Side-chain changes in a minibinder against a plasmid stabilization system protein

The target was a plasmid stabilization system protein from Deinococci, or possibly one domain of it.

Target sequence: MAYTLAISKRVGKDMAGLPKEARERIIEKLKELANEPFAPGTIKLKGEASYRVRVGDYRIVFDVDTKTQTITVLAVGDRKDIYKR

Starting binder sequence: SKKEKKKLIKEAKKARKKVKKLGPLATLIVSAALIALQEDEDGEDEEDAEEAALIFIKAVMKEMEDDSIIEKIMKLLPKEVREILEKLIKKAKQ

Predicted complex (target, then binder):
């Protein structure tokens, strides 16, 4: 019943720029989200079809497609950097 | 060629669905192969894509704890996707 985890090339690069410990914690969080994407701590972003969760000083922004059971990670990063484009 | 690359990306996405039964981290491993397959259609360097995939694979493999899952993933992959992932994993272990 776990969701498929998809990432884009850009998110892979976002991860590469993080400290090793942050990357590990983010991967663990993604595993948890795959099992329960709407658990407490998941926040829907206003005016968008995306969600976010907190991992320490970092955030994961993702989309959930319940039809295909797929979570697509859209961005990862420090909270002050994640909304940069 | 772009046509061959597009077909390979499609096969990798199909393989990602097959490995879902091995758990969500298995789907992340195949997603890393997709990162390496996606060439500079978005204006990004090919070198950066492979490096990003390697960093991602290293992080996911550390979370997996058991290399036997990698072998199970490989058995579910088409040959071309398996070869790409084998190369990436070998580099990630170095």
């Amino acid at each position: 019943m776990a969701y498929t985890l998809a990432i884009s090339k850009r998110v892979g690069k976002d991860m590469a720029g993080l400290p090793k410990e942050a990357r590990e914690r983010i991967i663990e969080k993604l595993k948890e989200l795959a099992n329960e994407p709407f658990a407490p701590g998941t926040i829907k972003l206003k005016g968008e079809a995306s969600y976010r969760v907190r991992v320490g000083d970092y955030r994961i922004v993702f989309d959930v497609d319940t039809k295909t059971q797929t979570i697509t990670v859209l961005a990862v990063g420090d909270r002050k950097d994640i909304y940069k484009r | 060629s772009k046509k061959e690359k597009k077909k390979l990306i499609k096969e990798a996405k199909k393989a990602r669905k097959k490995v879902k039964k091995l758990g969500p981290l298995a789907t992340l491993i195949v997603s890393a192969a997709l990162i390496a397959l996606q060439e500079d259609e978005d204006g990004e360097d090919e070198e950066d894509a492979e490096e990003a995939a390697l960093i991602f694979i290293k992080a996911v493999m550390k979370e997996m704890e058991d290399d036997s899952i990698i072998e199970k993933i490989m058995k579910l992959l088409p040959k071309e996707v398996r070869e790409i992932l084998e190369k990436l994993i070998k580099k990630a272990k170095q």

All structures and binding outcomes described here were computed predictions, and none was measured experimentally.

The starting design was the first template, the design from which variants were made and against which they were judged. S31A changed a serine in the binder's second helix that hydrogen-bonded to the backbone of target Leu5 and touched Ile7. Predicted binding was much weaker, with no reliable placement of the binder. Alanine lacks only the hydroxyl, which suggested that the bond to this target strand mattered.

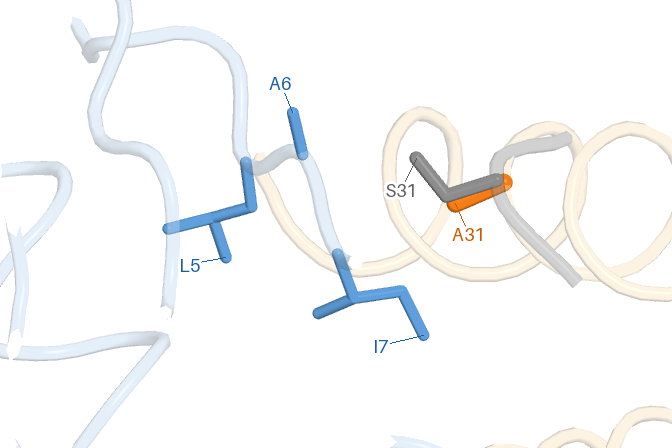
S31A, laid onto the template's pose, beside target Leu5, Ala6 and Ile7, with the old side chain gray, the new one orange and target residues blue. The close-ups each come from a single predicted structure, whose polar contacts are dashed; the text goes by what most predictions agree on, which may be fewer bonds.

One turn earlier, T27Y replaced a threonine that lay against target Thr4 and also bonded to the Leu5 backbone. The variant scored far below the template and gave no credible complex. Tyrosine carries its hydroxyl at the end of a large ring, probably too far out to serve the same role.

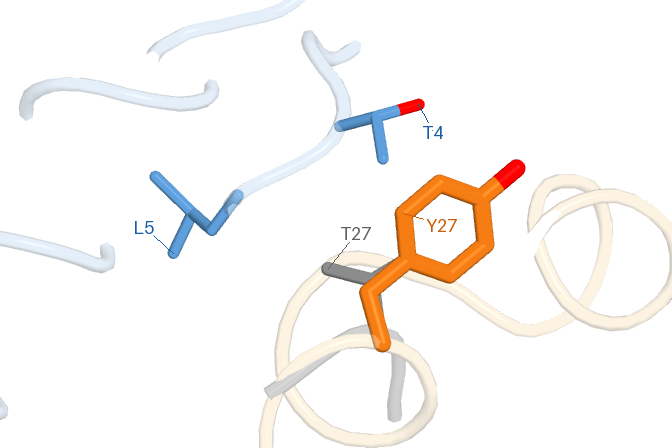
T27Y beside target Thr4 and Leu5.

K20T, P24A and I35K were made together. Binder Lys20 had touched target Tyr3 and hydrogen-bonded to Gln69 and the Ala2 backbone. Pro24 had rested on target Ala2, Leu5, Lys31 and Ala34, and Ile35 on Ile7 and Lys9. The modelled interface deteriorated. Thr20 bonded to target Thr4 instead, Ala24 kept only Leu5 and Lys31, and Lys35 lay along Ile7, Ser8 and Lys9. Shorter reach and thinner packing may both have contributed.

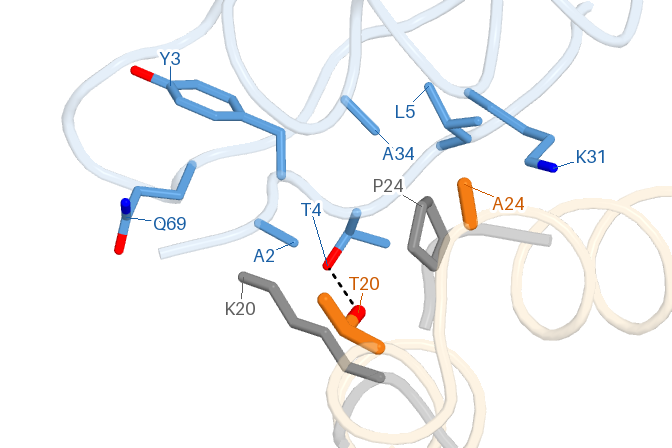
K20T and P24A among target Ala2, Tyr3, Thr4, Leu5, Lys31, Ala34 and Gln69.

L25I, D40Y and E63D altered a leucine against target Lys31, a loop aspartate grazing Lys9, and a glutamate touching Ile27 and the like-charged Glu28. The combination was predicted to be severely damaging. No dependable binding arrangement emerged, and the loss could not be assigned to one change.

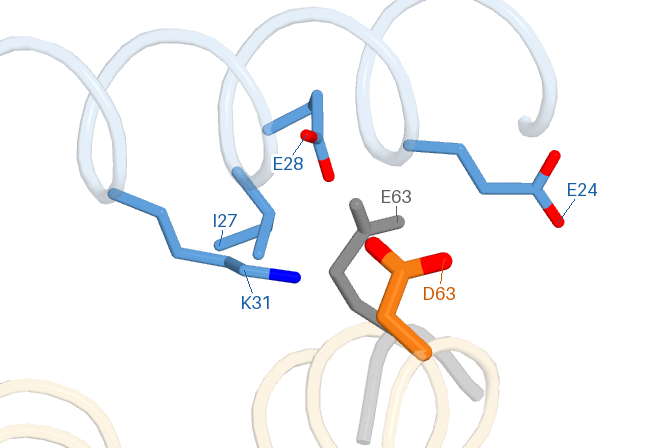
E63D near target Glu24, Ile27, Glu28 and Lys31.

P24L, on its own, changed the proline seated among target Ala2, Leu5, Lys31 and Ala34. The modelled interface deteriorated sharply, leaving the binder's position uncertain. Leucine is also nonpolar, so the likely problem was its greater size, or the loss of proline's rigidity early in the second helix.

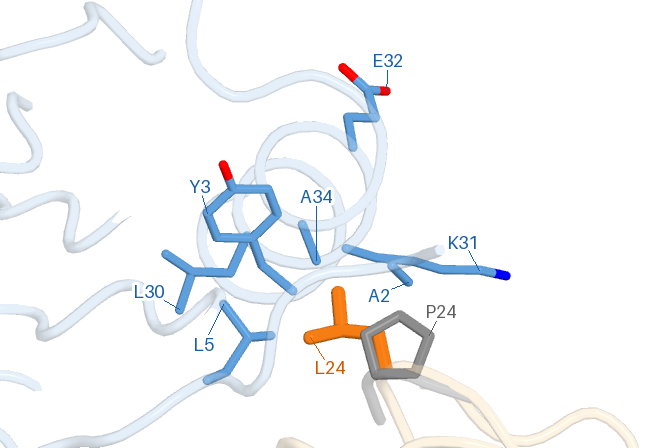
P24L, laid onto the template's pose, among target Ala2, Leu5, Lys31 and Ala34.

K20L, L25Q and L28V replaced the lysine bonded to target Ala2 and Gln69, the leucine on Lys31, and the leucine against Leu5 and Ile27. This variant scored far below the template, without a convincing docked structure. It had given up a hydrogen-bonding side chain and reduced the second helix's nonpolar surface, either of which could have been costly.

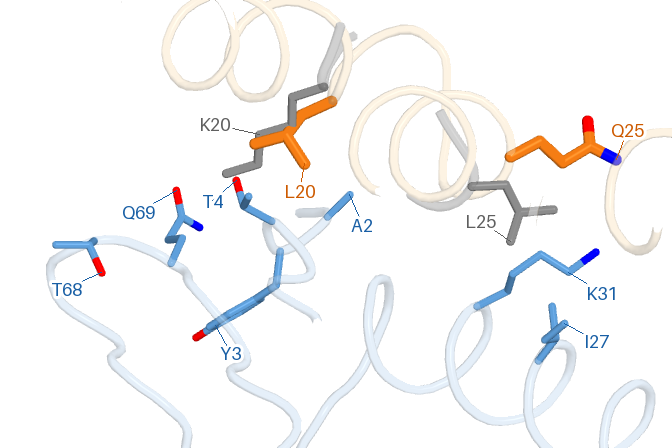
K20L and L25Q near target Ala2, Tyr3, Lys31 and Gln69.

The next variant combined E44L, A49S and F56A. Binder Glu44 had formed a salt bridge with target Lys13 and, like Ala49, touched Lys9, while Phe56 had covered Ile7, Met15 and Ile27. Predicted binding was far weaker and no trustworthy complex formed. Removing the ring probably left a hydrophobic patch unfilled, although the salt bridge was removed too.

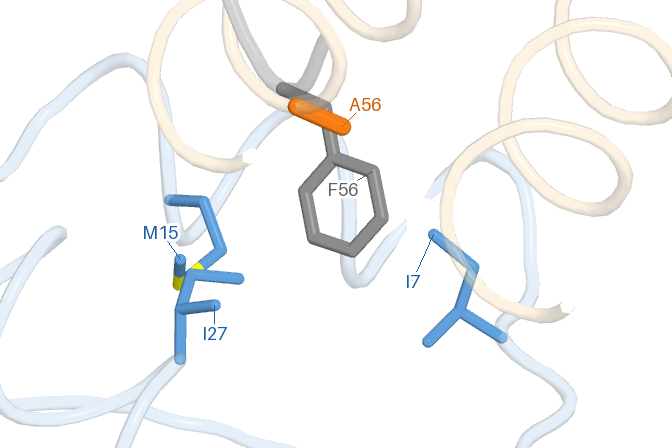
F56A, laid onto the template's pose, facing target Ile7, Met15 and Ile27.

D42L, A59L and V60L introduced leucines where binder Asp42 had brushed target Lys9, Ala59 had skimmed Arg23 and Ile27, and Val60 had leaned on Ile27. Together they were predicted to be highly damaging, and the binder found no settled position. Added hydrophobicity was evidently insufficient in itself, but the original contacts did not identify the cause.

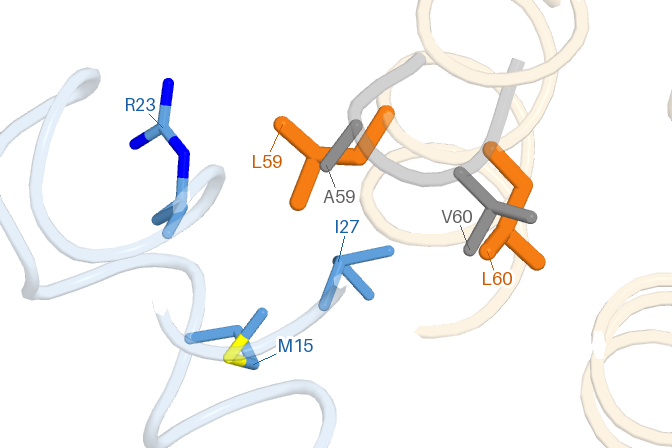
A59L and V60L near target Met15, Arg23 and Ile27.

K20R changed only the first-helix lysine that touched target Tyr3 and bonded to Ala2 and Gln69. Predicted binding was much stronger, and this variant became the template. Arg20 kept those hydrogen bonds and packed against target Met1, Thr4 and Gln69. Elsewhere, binder Phe56 gained target Val11 and Gly12, and binder Ala59 settled against Ile27. The broad, flat guanidinium group probably offered more packing surface while preserving lysine's charge and ability to donate hydrogen bonds.

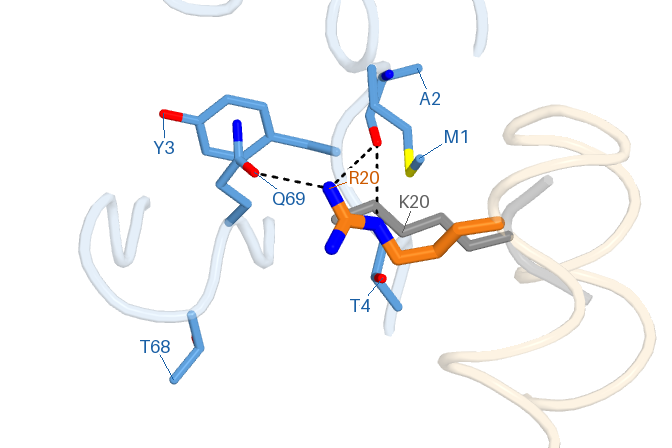
K20R among target Met1, Ala2, Tyr3, Thr4 and Gln69.

T27I was then made at the threonine that touched target Thr4 and bonded to the Leu5 backbone. The variant fell far below the new template and could not be placed with confidence. Isoleucine retains threonine's branching but is larger and has no hydroxyl. Together with the tyrosine result, this pointed to a preference for a small, polar side chain.

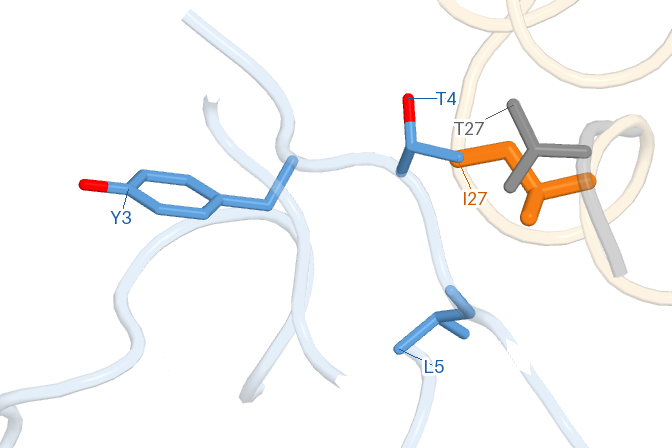
T27I beside target Tyr3, Thr4 and Leu5.

R20V, S31L and A32L replaced the arginine bonded to target Ala2 and Gln69, the serine bonded to Leu5, and an alanine in marginal contact with Ile7. The modelled interface deteriorated drastically, and no clear binding mode remained. Lost hydrogen bonds and crowding against the target strand were both plausible causes.

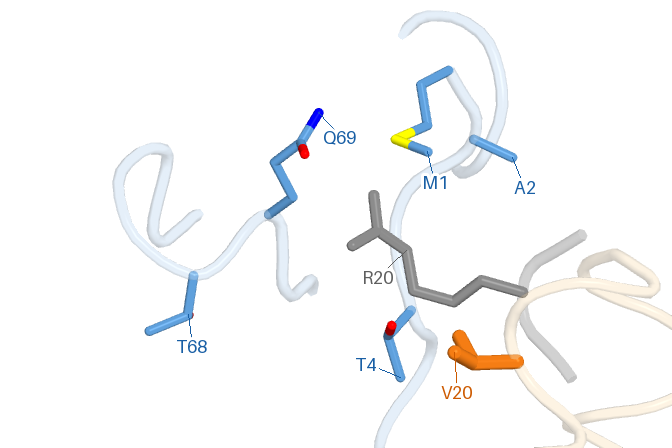
R20V near target Met1, Ala2, Thr4 and Gln69.

S31N, made alone, exchanged the serine that bonded to the target Leu5 backbone and touched Ile7. Predicted binding was much weaker. Yet Asn31 bonded to the backbones of both Leu5 and Ile7 and packed on Ala6 and Ile7. Binder Ile35 shifted from target Ile7 and Ser8 to Gly12, but the contacts did not readily explain so large a loss.

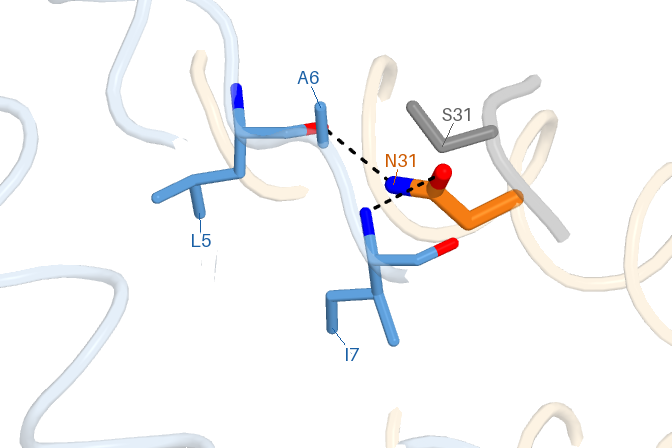
S31N against target Leu5, Ala6 and Ile7.

P24W placed tryptophan at the proline surrounded by target Ala2, Leu5, Lys31 and Ala34. It was predicted to be very damaging and yielded no well-defined complex. As with leucine, the site seemed unable to accommodate a larger, less constrained residue.

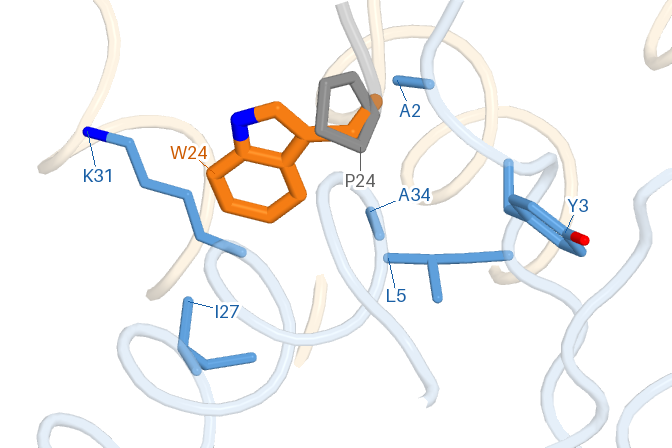
P24W among target Ala2, Leu5, Lys31 and Ala34.

P24K, F56L and E63K changed that same proline, the phenylalanine spanning target Ile7, Val11, Gly12, Met15 and Ile27, and the glutamate by Ile27 and Glu28. The variant scored far below the template, with its docking unresolved. Any benefit from placing a positive charge near target Glu28 was presumably outweighed by a long lysine at position 24, reduced coverage at 56, or both.

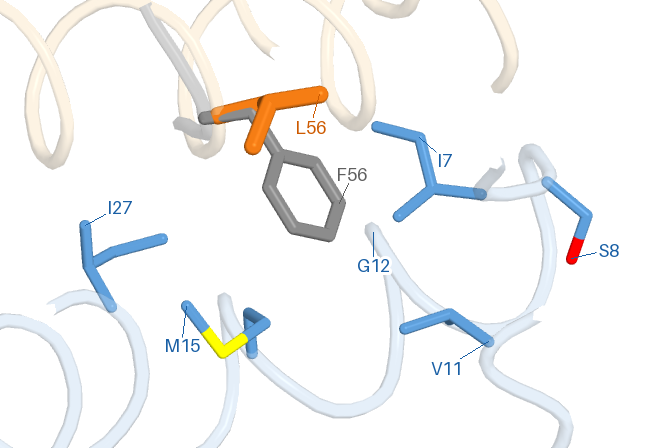
F56L, laid onto the template's pose, facing target Ile7, Val11, Gly12, Met15 and Ile27.

R16E, P24A and A49H altered an arginine lying on target Thr4, the proline by Leu5 and Ala34, and an alanine just reaching Lys9. Predicted binding weakened greatly, and no reliable arrangement was found. An earlier variant containing P24A had still docked, so the charge reversal or the histidine may have added to the damage.

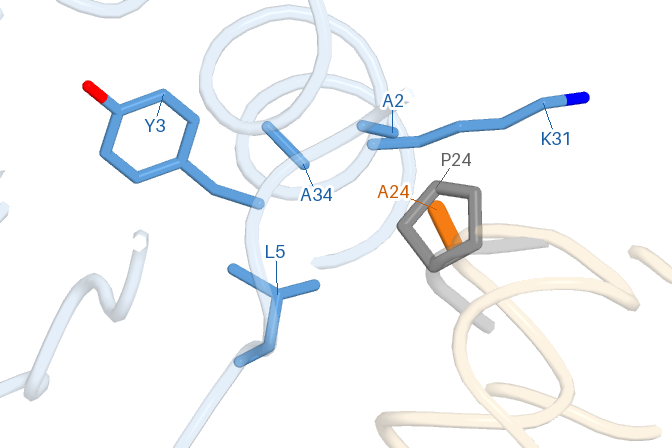
P24A, laid onto the template's pose, near target Ala2, Leu5, Lys31 and Ala34.

S31N was next combined with D48E and E63D. Binder Ser31 had bonded to target Leu5, Asp48 had only grazed Lys9 and Lys13, and Glu63 had touched Ile27 and Glu28. This variant scored below the template. Asn31 again bonded to the Leu5 and Ile7 backbones, and the longer Glu48 formed a salt bridge with Lys13. Asp63 lost its packing while staying near the like-charged Glu28. The salt bridge may have softened the loss seen with S31N alone.

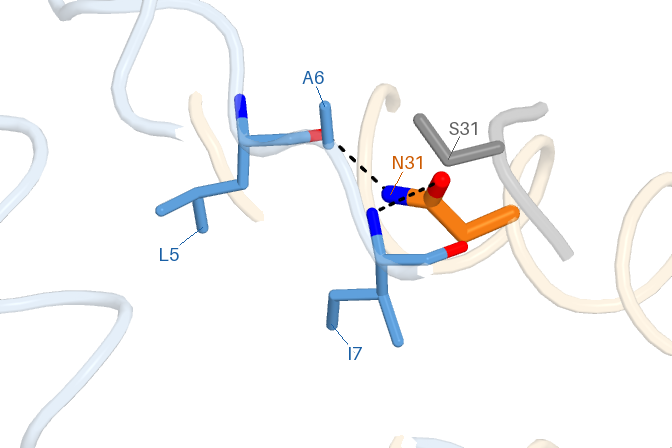
S31N, made with D48E and E63D, beside target Leu5, Ala6 and Ile7.

Another variant joined S31N to K10R and Q38E. The serine had bonded to target Leu5, whereas binder Lys10 and Gln38 had no lasting target contacts. The modelled interface improved, and this variant became the template. Asn31 made the same contacts as when introduced alone, and Arg10 remained off the interface. Glu38 packed on target Lys9, with hydrogen bonds involving the backbones of both residues, and binder Asp40 now formed salt bridges with Lys9 and Lys13. A more acidic loop, better seated on these lysines, was a plausible explanation, although neither Q38E nor K10R was tested alone.

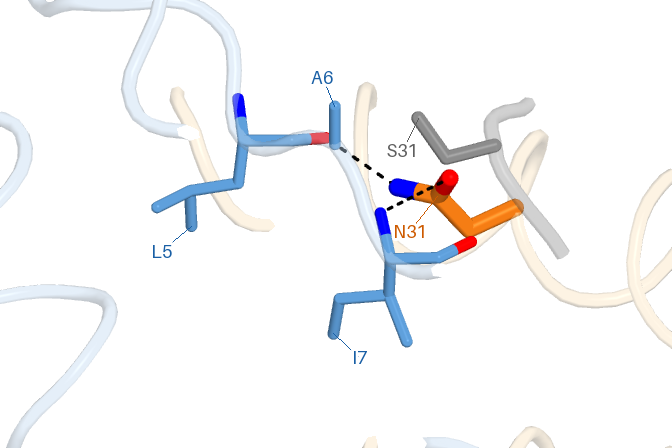
S31N, made with K10R and Q38E, beside target Leu5, Ala6 and Ile7.

R20M, A52G and A59F replaced the arginine bonded to target Ala2 and Gln69 and the alanines against Lys13 and Arg23. The combination was predicted to be tolerated, scoring about level with the template, which was kept. Met20 packed on target Ala2, Tyr3 and Thr4 without hydrogen bonds, Gly52 made little contact, and Phe59 reached Ile27, Glu28 and Lys31. Binder Thr27 lost its bond to Leu5, while binder Glu46 gained a salt bridge to Lys9. The new contacts may have offset the lost hydrogen bonds, which were evidently not indispensable in this setting.

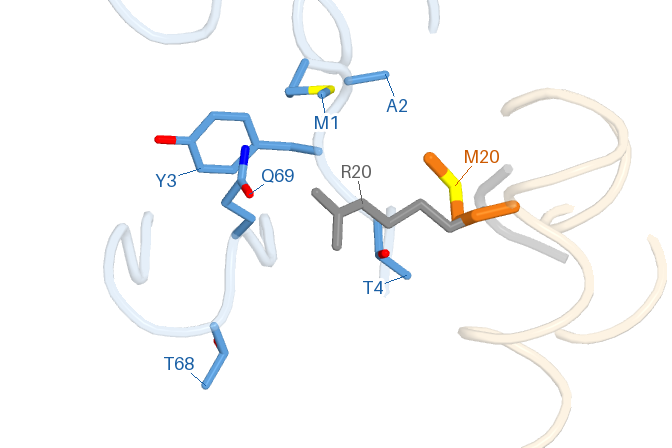
R20M near target Ala2, Tyr3, Thr4 and Gln69.

E38R, D40G and K62D changed the glutamate on target Lys9, the aspartate paired with Lys9 and Lys13, and a lysine that formed a salt bridge with target Glu24 while lying near target Lys20. Predicted binding was far weaker, with no credible complex. The changes put like charges beside Lys9 and Glu24 and removed the loop aspartate, so lost charge complementarity was the likely cause.

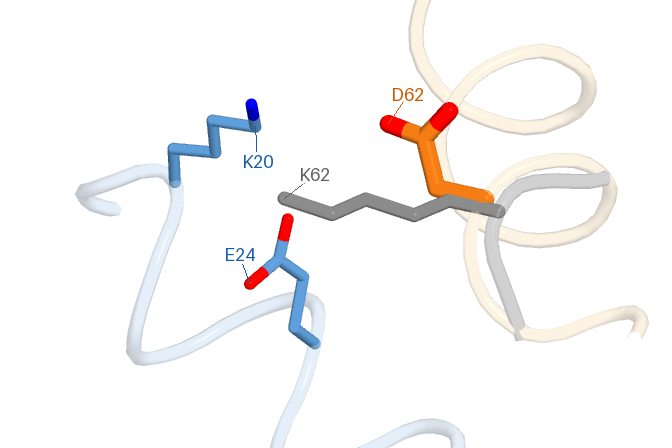
K62D near target Lys20 and Glu24.

The best design overall carried K10R, K20R, S31N and Q38E. It scored far above the starting design, and its interface was predicted with confidence.

Final binder sequence: SKKEKKKLIREAKKARKKVRKLGPLATLIVNAALIALEEDEDGEDEEDAEEAALIFIKAVMKEMEDDSIIEKIMKLLPKEVREILEKLIKKAKQ

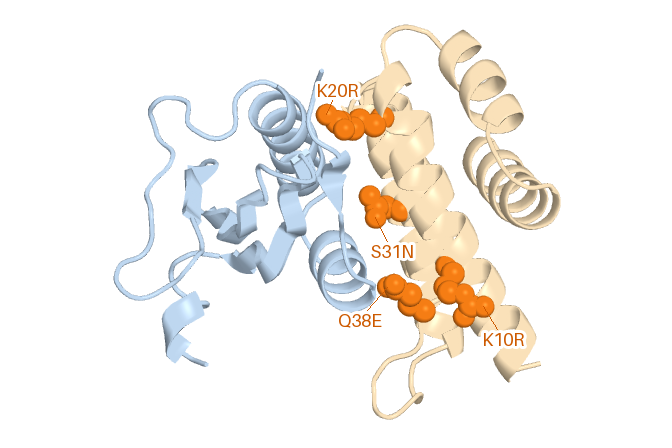
The final complex, with the target pale blue, the binder pale orange and the side chains that differ from the start shown as orange spheres.

The predictions favored a binder that followed the target's N-terminal strand closely with compact polar side chains. Thr27 suited the Leu5 backbone, as did serine at binder position 31, where asparagine succeeded only alongside K10R and Q38E. Arginine at binder position 20, reaching target Ala2 and Gln69, was the one change predicted to be advantageous in isolation.

Nonpolar packing was best supplied by binder Pro24 against target Leu5 and Ala34, Leu28 against Leu5 and Ile7, and Phe56 against Ile7 and Met15, although the last two were only changed in combinations. The favored charges were acidic loop residues, notably Glu38 and Asp40, facing target Lys9 and Lys13, and binder Lys62 facing target Glu24. The predictions argued against bulk at positions 24 and 27, nonpolar residues at 31, a smaller side chain at 56, and reversal of these charge pairs. Additional hydrogen bonds did not by themselves ensure stronger predicted binding.